Recognition of a DUF302 protein by a nanobody

An exposed strand flanked by acidic loops poses a mixed chemical problem: a partner must satisfy backbone hydrogen bonds, cover nonpolar side chains and accommodate carboxylates that are already well solvated. Here such a site lay on a DUF302 domain-containing protein from Cyanophyceae, and the binder was a 123-residue nanobody. All structures and effects on binding were computed, and none was tested by experiment.

Target sequence: MATAILFCGTIATVNVPVAAQSSMTETGLIQVSSEFSVEETSDRLAALFAERRLNVFARIDHAQNAASVGKDLRPTTLFIFGNPAVGTPLMQCNQSVAIDLPQKMLVWQDADDQVWLTYNDPQYLNARHDLTGCEMVIDRIGQVLGDIAQQATQD

Starting nanobody: QVQLQESGGGLVQAGSSLRLACAATGSGIRDFTMGWYRQAPGKQRGMVAIISITGRTKYADSVKGRFTISRDNAKNTVYLQMNSLKPEDTATYYCHALPRVQIGTSGGRIDYWGQGTQVTVSS

Predicted structure:
Amino acid sequence: MATAILFCGTIATVNVPVAAQSSMTETGLIQVSSEFSVEETSDRLAALFAERRLNVFARIDHAQNAASVGKDLRPTTLFIFGNPAVGTPLMQCNQSVAIDLPQKMLVWQDADDQVWLTYNDPQYLNARHDLTGCEMVIDRIGQVLGDIAQQATQD
Amino acid sequence: QVQLQESGGGLVQAGSSLRLACAATGSGIRDFTMGWYRQAPGKQRGMVAIISITGRTKYADSVKGRFTISRDNAKNTVYLQMNSLKPEDTATYYCHALPRVQIGTSGGRIDYWGQGTQVTVSS
């Protein structure tokens, strides 16, 4: 009778819209492999932000910061970017999403020398902050971020 | 999910040629970066050749000018043409597939490997 408790969470509720593959959605990350170095990917990304009139609030070189305290880190550059026309509709839907704004894109090299452009899936923001009713805005943001990521990572 | 099966390995004399093939099943390879890696006994697995989704190639210095990677997305297959083989090319050769876009990874990456095919080059 007590052993049935371990089984109760697995049956019909697993196929709810949240998807049975919780490990796939729990990270909330989208990664796109780049054909270019971290430096070149970062320069392409910065140019795309300027072209699309997205403000870059910060460009953080985590590897340089690590070196300043005597530690090694493979190339890792964070962009914090956005504009109020994009972020405000999300915050009007649920103000708590502001903790995850402005949007961020990370350009980094893994241990196998593969370069990645990584960002938060807008659907992660929806799941975290319950942005019900803002699905069209979330989808549009996802499309824009995906297009930027593709253009920054390949010709 | 993709499964990768290598073929075309064997024992050959130095100076000979071999053509490796990697057949993919379960998914099309159009949006994958494909590659060949090799591992000799006691060594770490190392890159031999990579071909991107747009057809750009990269080679290890030790094989430039002798090896050619190609892809045929319609046949779901990647090839490695190996010319002017040397005893130093002796290794197990692995096909590798890396999806360009990965969603929901936990700070790692998702990639796929074949079982490997042995290439032995005798002097």
């Amino acid at each position: 009778m007590a052993t049935a408790i371990l089984f109760c969470g697995t049956i019909a509720t697993v196929n709810v819209p949240v998807a049975a593959q919780s490990s796939m959605t729990e990270t909330g990350l989208i990664q796109v492999s780049s054909e270019f170095s971290v430096e070149e990917t970062s320069d392409r990304l910065a140019a795309l932000f300027a072209e699309r009139r997205l403000n870059v609030f910060a460009r953080i070189d985590h590897a340089q910061n690590a070196a300043s305290v005597g530690k090694d880190l493979r190339p890792t550059t964070l962009f914090i970017f956005g504009n109020p026309a994009v972020g405000t509709p999300l915050m009007q839907c649920n103000q708590s999403v502001a903790i995850d704004l402005p949007q961020k894109m990370l350009v980094w090299q893994d241990a196998d020398d593969q370069v990645w452009l990584t960002y938060n899936d807008p659907q992660y923001l929806n799941a975290r902050h319950d942005l019900t009713g803002c699905e069209m805005v979330i989808d549009r943001i996802g499309q824009v971020l995906g297009d930027i990521a593709q253009q920054a990572t390949q010709d | 999910q993709v499964q990768l099966q290598e073929s075309g390995g064997g024992l050959v004399q130095a100076g000979s040629s071999l053509r490796l093939a990697c057949a993919a099943t379960g998914s099309g390879i159009r949006d994958f970066t494909m590659g060949w890696y090799r591992q000799a006994p006691g060594k770490q697995r190392g890159m031999v050749a990579i071909i991107s989704i747009t057809g750009r190639t990269k080679y290890a210095d030790s094989v430039k000018g002798r090896f050619t990677i190609s892809r045929d997305n319609a046949k779901n297959t990647v090839y490695l043409q190996m010319n002017s083989l040397k005893p130093e090319d002796t290794a197990t050769y692995y096909c590798h597939a890396l999806p360009r876009v990965q969603i929901g990874t936990s700070g790692g990456r998702i990639d796929y490997w074949g079982q490997g095919t042995q290439v032995t080059v005798s002097s």

Numbering is sequential along each chain. Initially, the nanobody's CDR3 loop ran along target residues T27 to S33, while CDR2 met target E35 and D155. Every mutation was in the nanobody, and each mutant was compared with the baseline, the best design up to that point.

1. L98→I/Q102→L/T105→K altered a leucine lying against target Q114 and W116, a glutamine paired with the backbone of target Q31, and a threonine whose backbone bonded to target T27. The calculation strongly disfavored this mutant. No reliable pose emerged, leaving the cause unresolved.

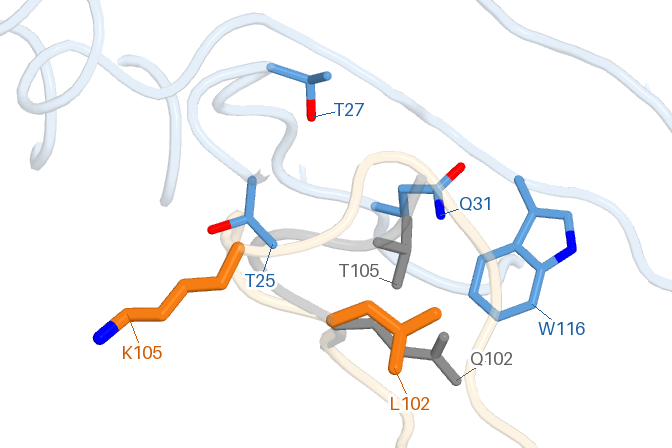
Q102→L/T105→K near target T27, Q31 and W116, with old side chains gray, new ones orange and target residues blue. These views use one predicted model apiece and draw its polar contacts as dashes; a bond that most other predictions lack is treated as absent in the text.

2. R109→A truncated an arginine that formed salt bridges with target D110 and D112 and rested on W116. Predicted binding was much weaker. The complex could not be modeled with confidence, suggesting that the arginine anchored the starting design.

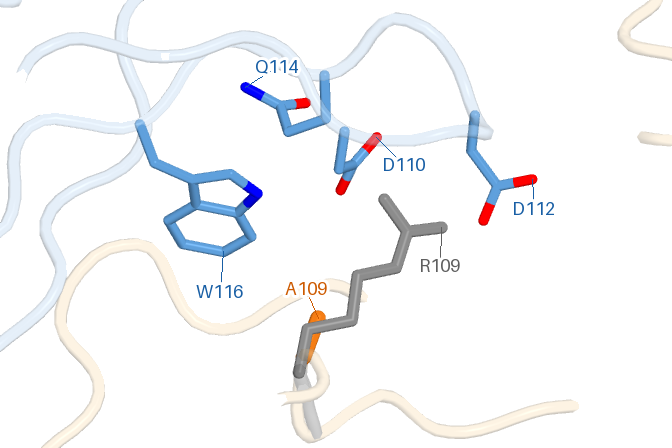
R109→A beside target D110, D112 and W116.

3. R100→H replaced a residue that touched target V32 and paired with the S33 backbone. The mutant outperformed the start in silico and became the baseline. Histidine kept both contacts and added hydrogen bonds to target S33 and Q150, while nanobody I53 reached target Q154. A compact polar ring probably suited these neutral polar neighbors better than a long cation.

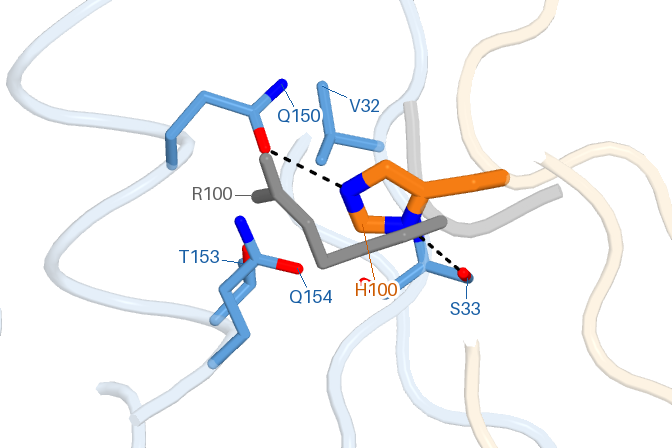
R100→H among target V32, S33, Q150 and Q154.

4. R30→N/I103→L/G108→S changed an arginine with no lasting partner, an isoleucine against target I30, and a glycine whose backbone bonded to target Q31. It underperformed badly in silico. L103 still met target I30, but S108 only grazed target Q31. Losing glycine's flexibility may have mattered, although that mutation was not isolated.

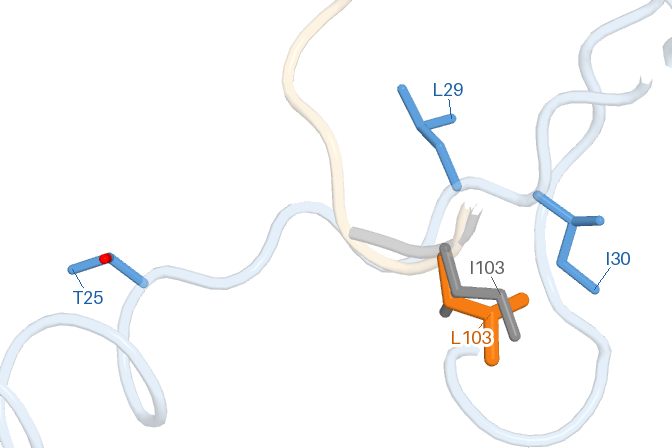
I103→L near target L29 and I30.

5. I103→R put a charge in place of the nonpolar contact with target I30. The calculation favored it, and it was carried forward. R103 formed a salt bridge with target D121, the likely source of the gain. Nanobody G104 and S106 also gained backbone pairing with target T27 and T25, while T105 and G108 lost bonds to target Q31.

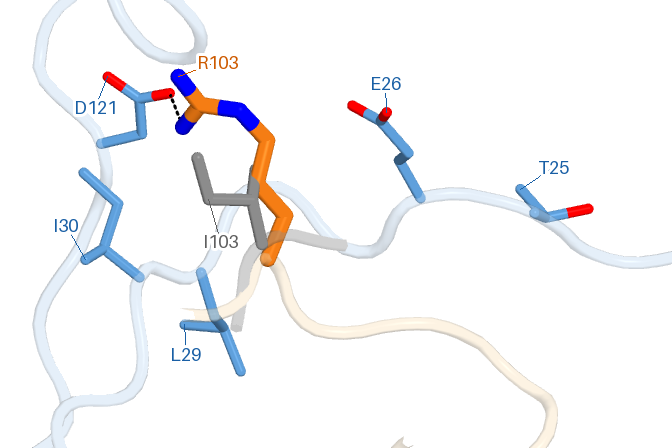
I103→R with target E26, I30 and D121.

6. L98→I/G104→L/T105→W changed the leucine on target Q114 and W116, a glycine paired with target T27 and L29, and a threonine now against target M24. Predicted binding fell sharply. I98 kept its partners, L104 lay on target L29 and Q31, and W105 reached target D121, Q123 and Y124. The added bulk may have displaced the loop, since nanobody S106 lost a bond to target T25.

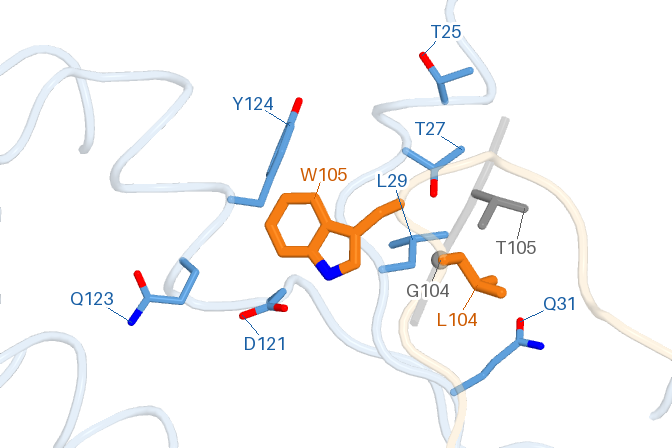
G104→L/T105→W near target L29, Q31 and Y124, with the old binder superposed on the new pose.

7. S52→G/P99→L/S106→F replaced a serine touching target E35, a proline at the edge of target W116, and a serine bonded to the target T25 backbone. This mutant was heavily disfavored by the calculation. Without a dependable pose, lost bonds, altered loop shape and crowding could not be told apart.

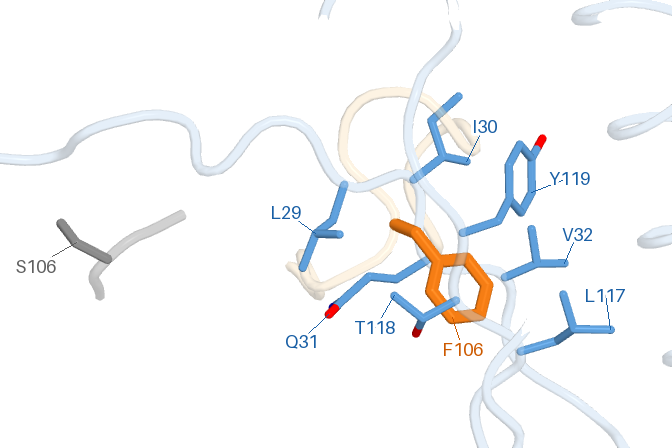
S106→F near target L29, I30 and Y119, with the mutant superposed on the earlier design's pose.

8. H100→W enlarged the ring that touched target V32 and hydrogen-bonded to S33, Q150 and Q154. Much weaker binding was predicted. Tryptophan kept the backbone pairing and lay against both glutamines but no longer bonded to them, and nanobody T54 lost its bond to target E35. Extra surface apparently could not replace well-aimed polar contacts.

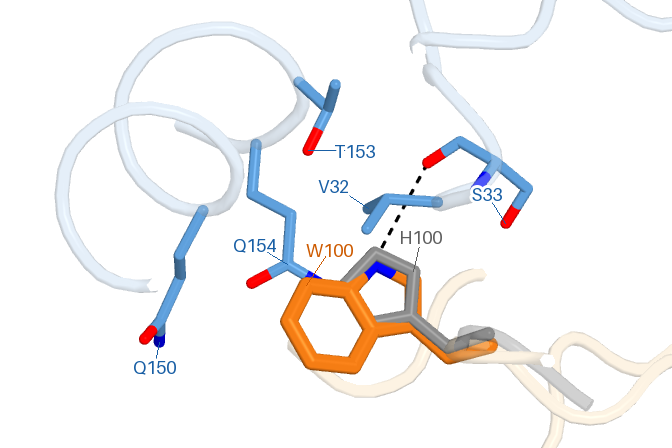
H100→W among target V32, S33, Q150 and Q154.

9. R103→S/T105→M/G107→P changed the arginine paired with target D121 and two residues near target M24. In silico it fell far below the baseline. P107 met target T27, but S103 and M105 made only glancing contacts, and nanobody S106 released target T25. The missing salt bridge plausibly contributed.

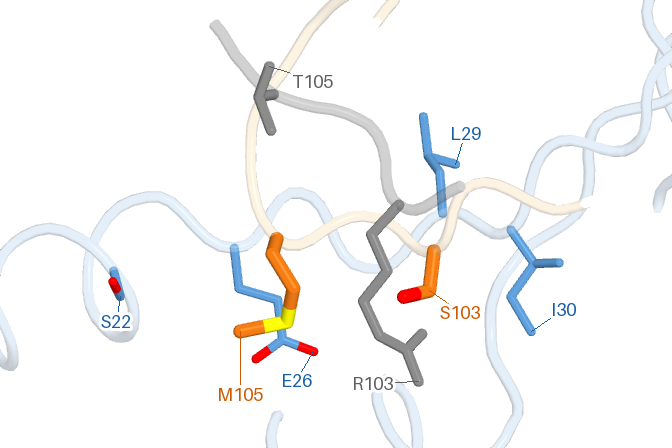
R103→S/T105→M near target S22, E26, L29 and I30, with the old binder superposed on the new pose.

10. G104→S/T105→R/G107→F enlarged the glycine paired with target T27 and L29 and the same two neighbors of target M24. The calculation disfavored it by a wide margin. S104 kept a bond to target T27 but lost the backbone pairing, R105 merely brushed the surface, and F107 found no steady partner. The loop seemed to have slipped from its alignment.

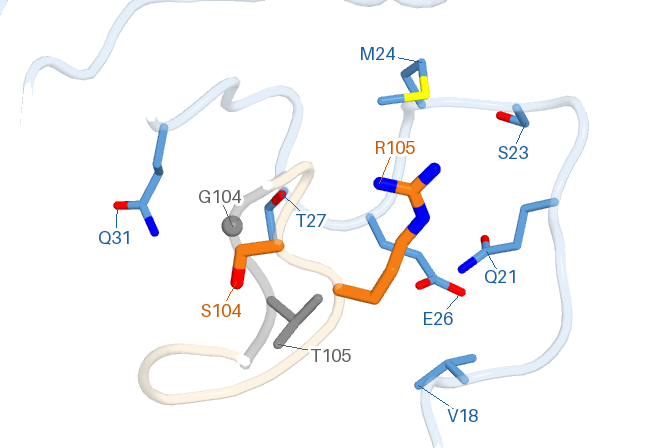
G104→S/T105→R near target M24, E26 and T27, with the old binder superposed on the new pose.

11. L98→T shortened the side chain lying on target Q114 and W116. Predicted binding was essentially unchanged, and the baseline stayed. Threonine retained target W116, and nanobody T33 and Y37 gained bonds to target S33 and D112, perhaps offsetting contacts lost along CDR3.

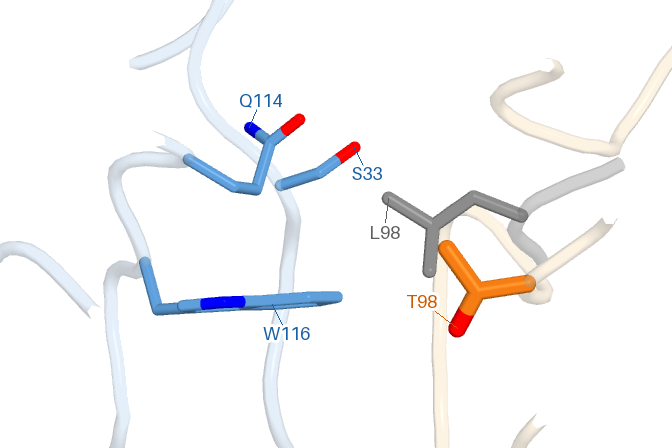
L98→T beside target S33, Q114 and W116.

12. H100→Y substituted a phenol for the imidazole bonded to target S33, Q150 and Q154. The mutant greatly underperformed in silico. Tyrosine kept the backbone pairing but bonded to target T153 instead, and nanobody T54 again lost its bond to target E35. Like tryptophan, it was probably too large to reproduce histidine's geometry.

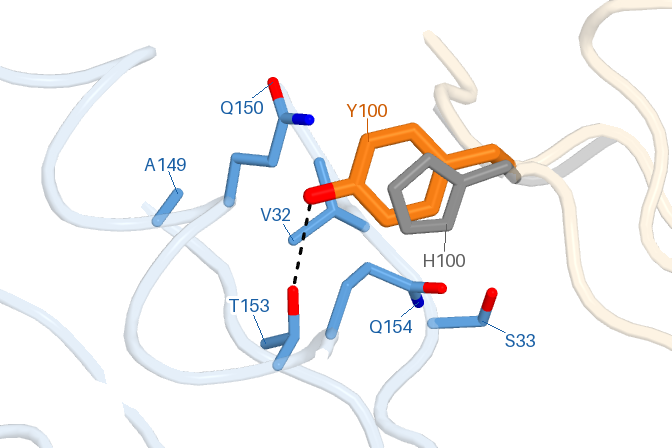
H100→Y among target S33, Q150, T153 and Q154.

13. L98→E introduced an acid where leucine met target Q114 and W116. Predicted binding was far weaker. Glutamate retained only W116, as the tolerated threonine had, so charge was the likelier problem: a carboxylate is costly to desolvate and may have been repelled by the target's nearby acidic loop.

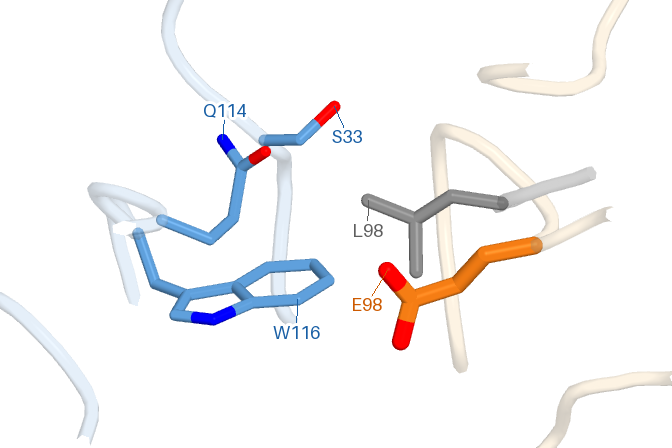
L98→E beside target S33, Q114 and W116.

14. T33→V/L98→T/S106→T changed a CDR1 threonine grazing target S33, the leucine on target Q114 and W116, and the serine bonded to target T25. Predicted binding was stronger, and all three entered the baseline. V33 remained peripheral, T98 touched target W116, T106 lay on target T27, and framework Y37 engaged target D112. These contacts did not clearly explain the gain.

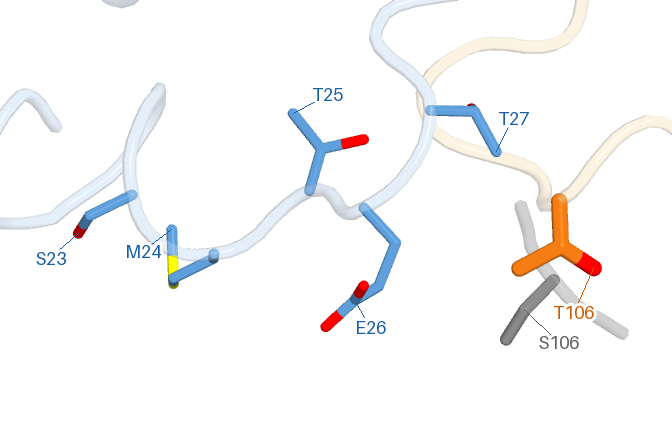
S106→T near target T25, E26 and T27.

15. T106→S removed a methyl group from the residue resting on target T27. The calculation was indifferent, and T106 was retained. Serine scarcely reached target T27, so that contact appeared dispensable, and the preceding gain probably came from V33 or its combination with T98.

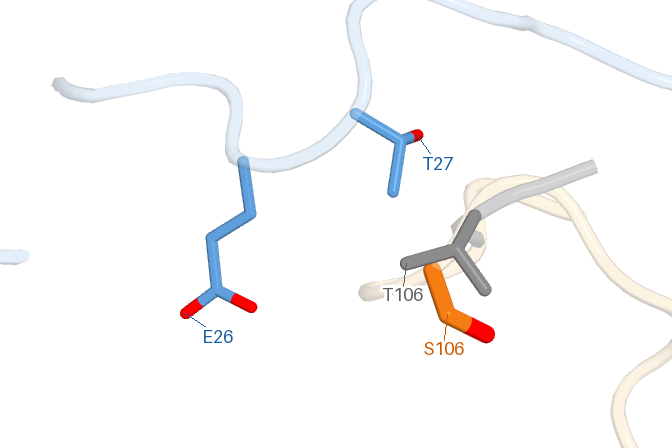
T106→S beside target E26 and T27.

16. H100→D/V101→M/G107→R replaced the histidine against target S33 and Q154, a valine on target V32, and a glycine skimming target L29, Q31 and W108. It underperformed severely in silico. D100 bonded to target S33 and Q154, M101 shifted to target I30, and R107 had no stable partner. Leaving target V32 or desolvating the aspartate could have been costly, but neither was tested separately.

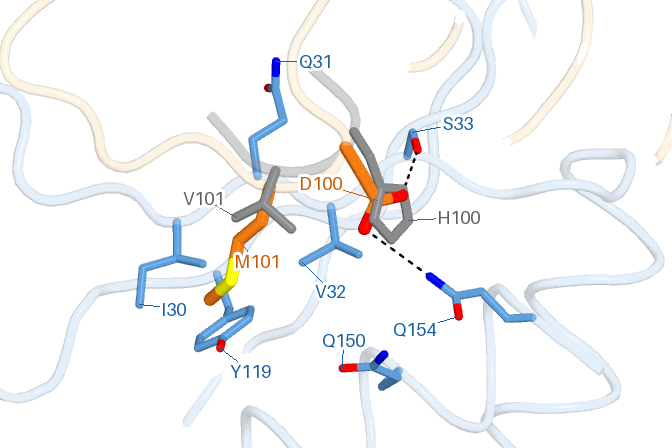
H100→D/V101→M among target I30, V32, S33 and Q154.

17. I53→L moved the branch point of a CDR2 side chain touching target Q154. Predicted binding held level, and I53 stayed. Leucine made no persistent contact, suggesting that this peripheral packing contributed little.

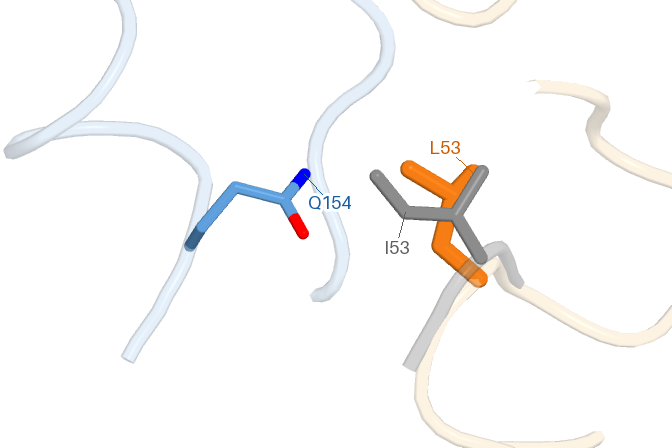
I53→L near target Q154.

18. V33→T/G104→P/R109→S changed the valine near target S33, the glycine paired with target L29, and the arginine bridging target D110 and D112. The calculation favored this mutant, which became the baseline. T33 bonded to target S33, P104 paired with target T27 and covered L29 and Q31, and S109 bonded to target Q31. Framework R45 now formed a salt bridge with target D112, possibly explaining why R109 could be spared here, unlike in mutant 2. Proline may also have stiffened the loop, but no mutation could be credited alone.

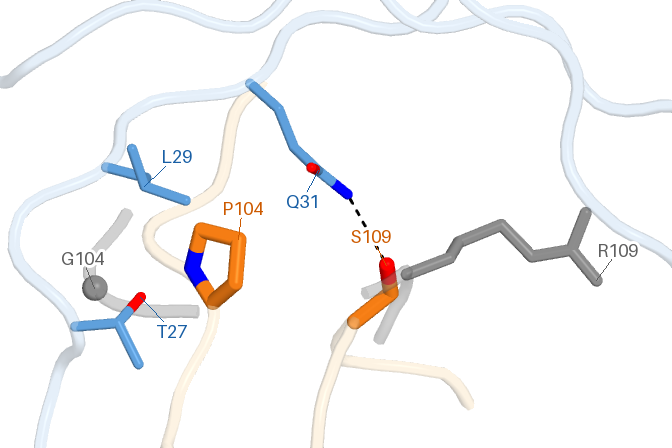
G104→P/R109→S near target T27, L29 and Q31, with the old binder superposed on the new pose.

Mutant 18 was the best design overall, with a confidently modeled interface and much stronger predicted binding than the start. Its net mutations were L98→T/R100→H/I103→R/G104→P/S106→T/R109→S.

Final nanobody: QVQLQESGGGLVQAGSSLRLACAATGSGIRDFTMGWYRQAPGKQRGMVAIISITGRTKYADSVKGRFTISRDNAKNTVYLQMNSLKPEDTATYYCHATPHVQRPTTGGSIDYWGQGTQVTVSS

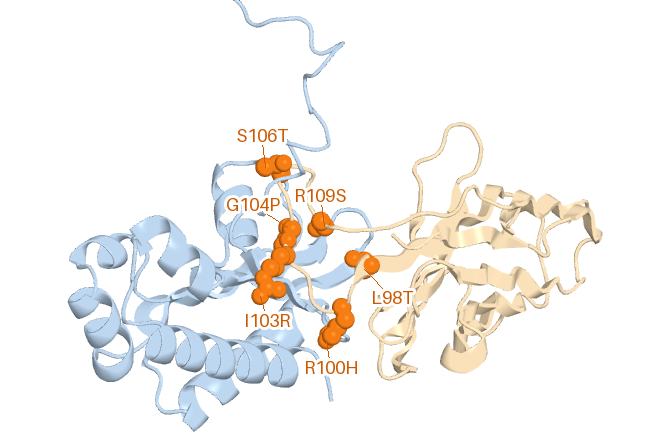
The final complex, with the target pale blue, the nanobody pale orange and side chains that differ from the start as orange spheres.

The predictions favored a CDR3 whose backbone paired with the target from T25 to S33, through nanobody positions 100, 102, 104 and 106. The best-supported side chains were histidine at 100, compact and polar beside target S33, Q150 and Q154, and arginine at 103, opposite target D121. Nanobody V101 covered target V32, Q102 lay on target W116, and either leucine or threonine served at 98. Glycine or, in the final combination, proline suited 104. Every baseline offered target D112 an arginine, from position 109 or 45, while CDR2 addressed target E35 and D155.

The calculation argued against large aromatics at 100, an acid at 98, and removing R109 without compensation. Combinations placing bulky side chains at 104 to 107 also fared poorly, even when they added contacts.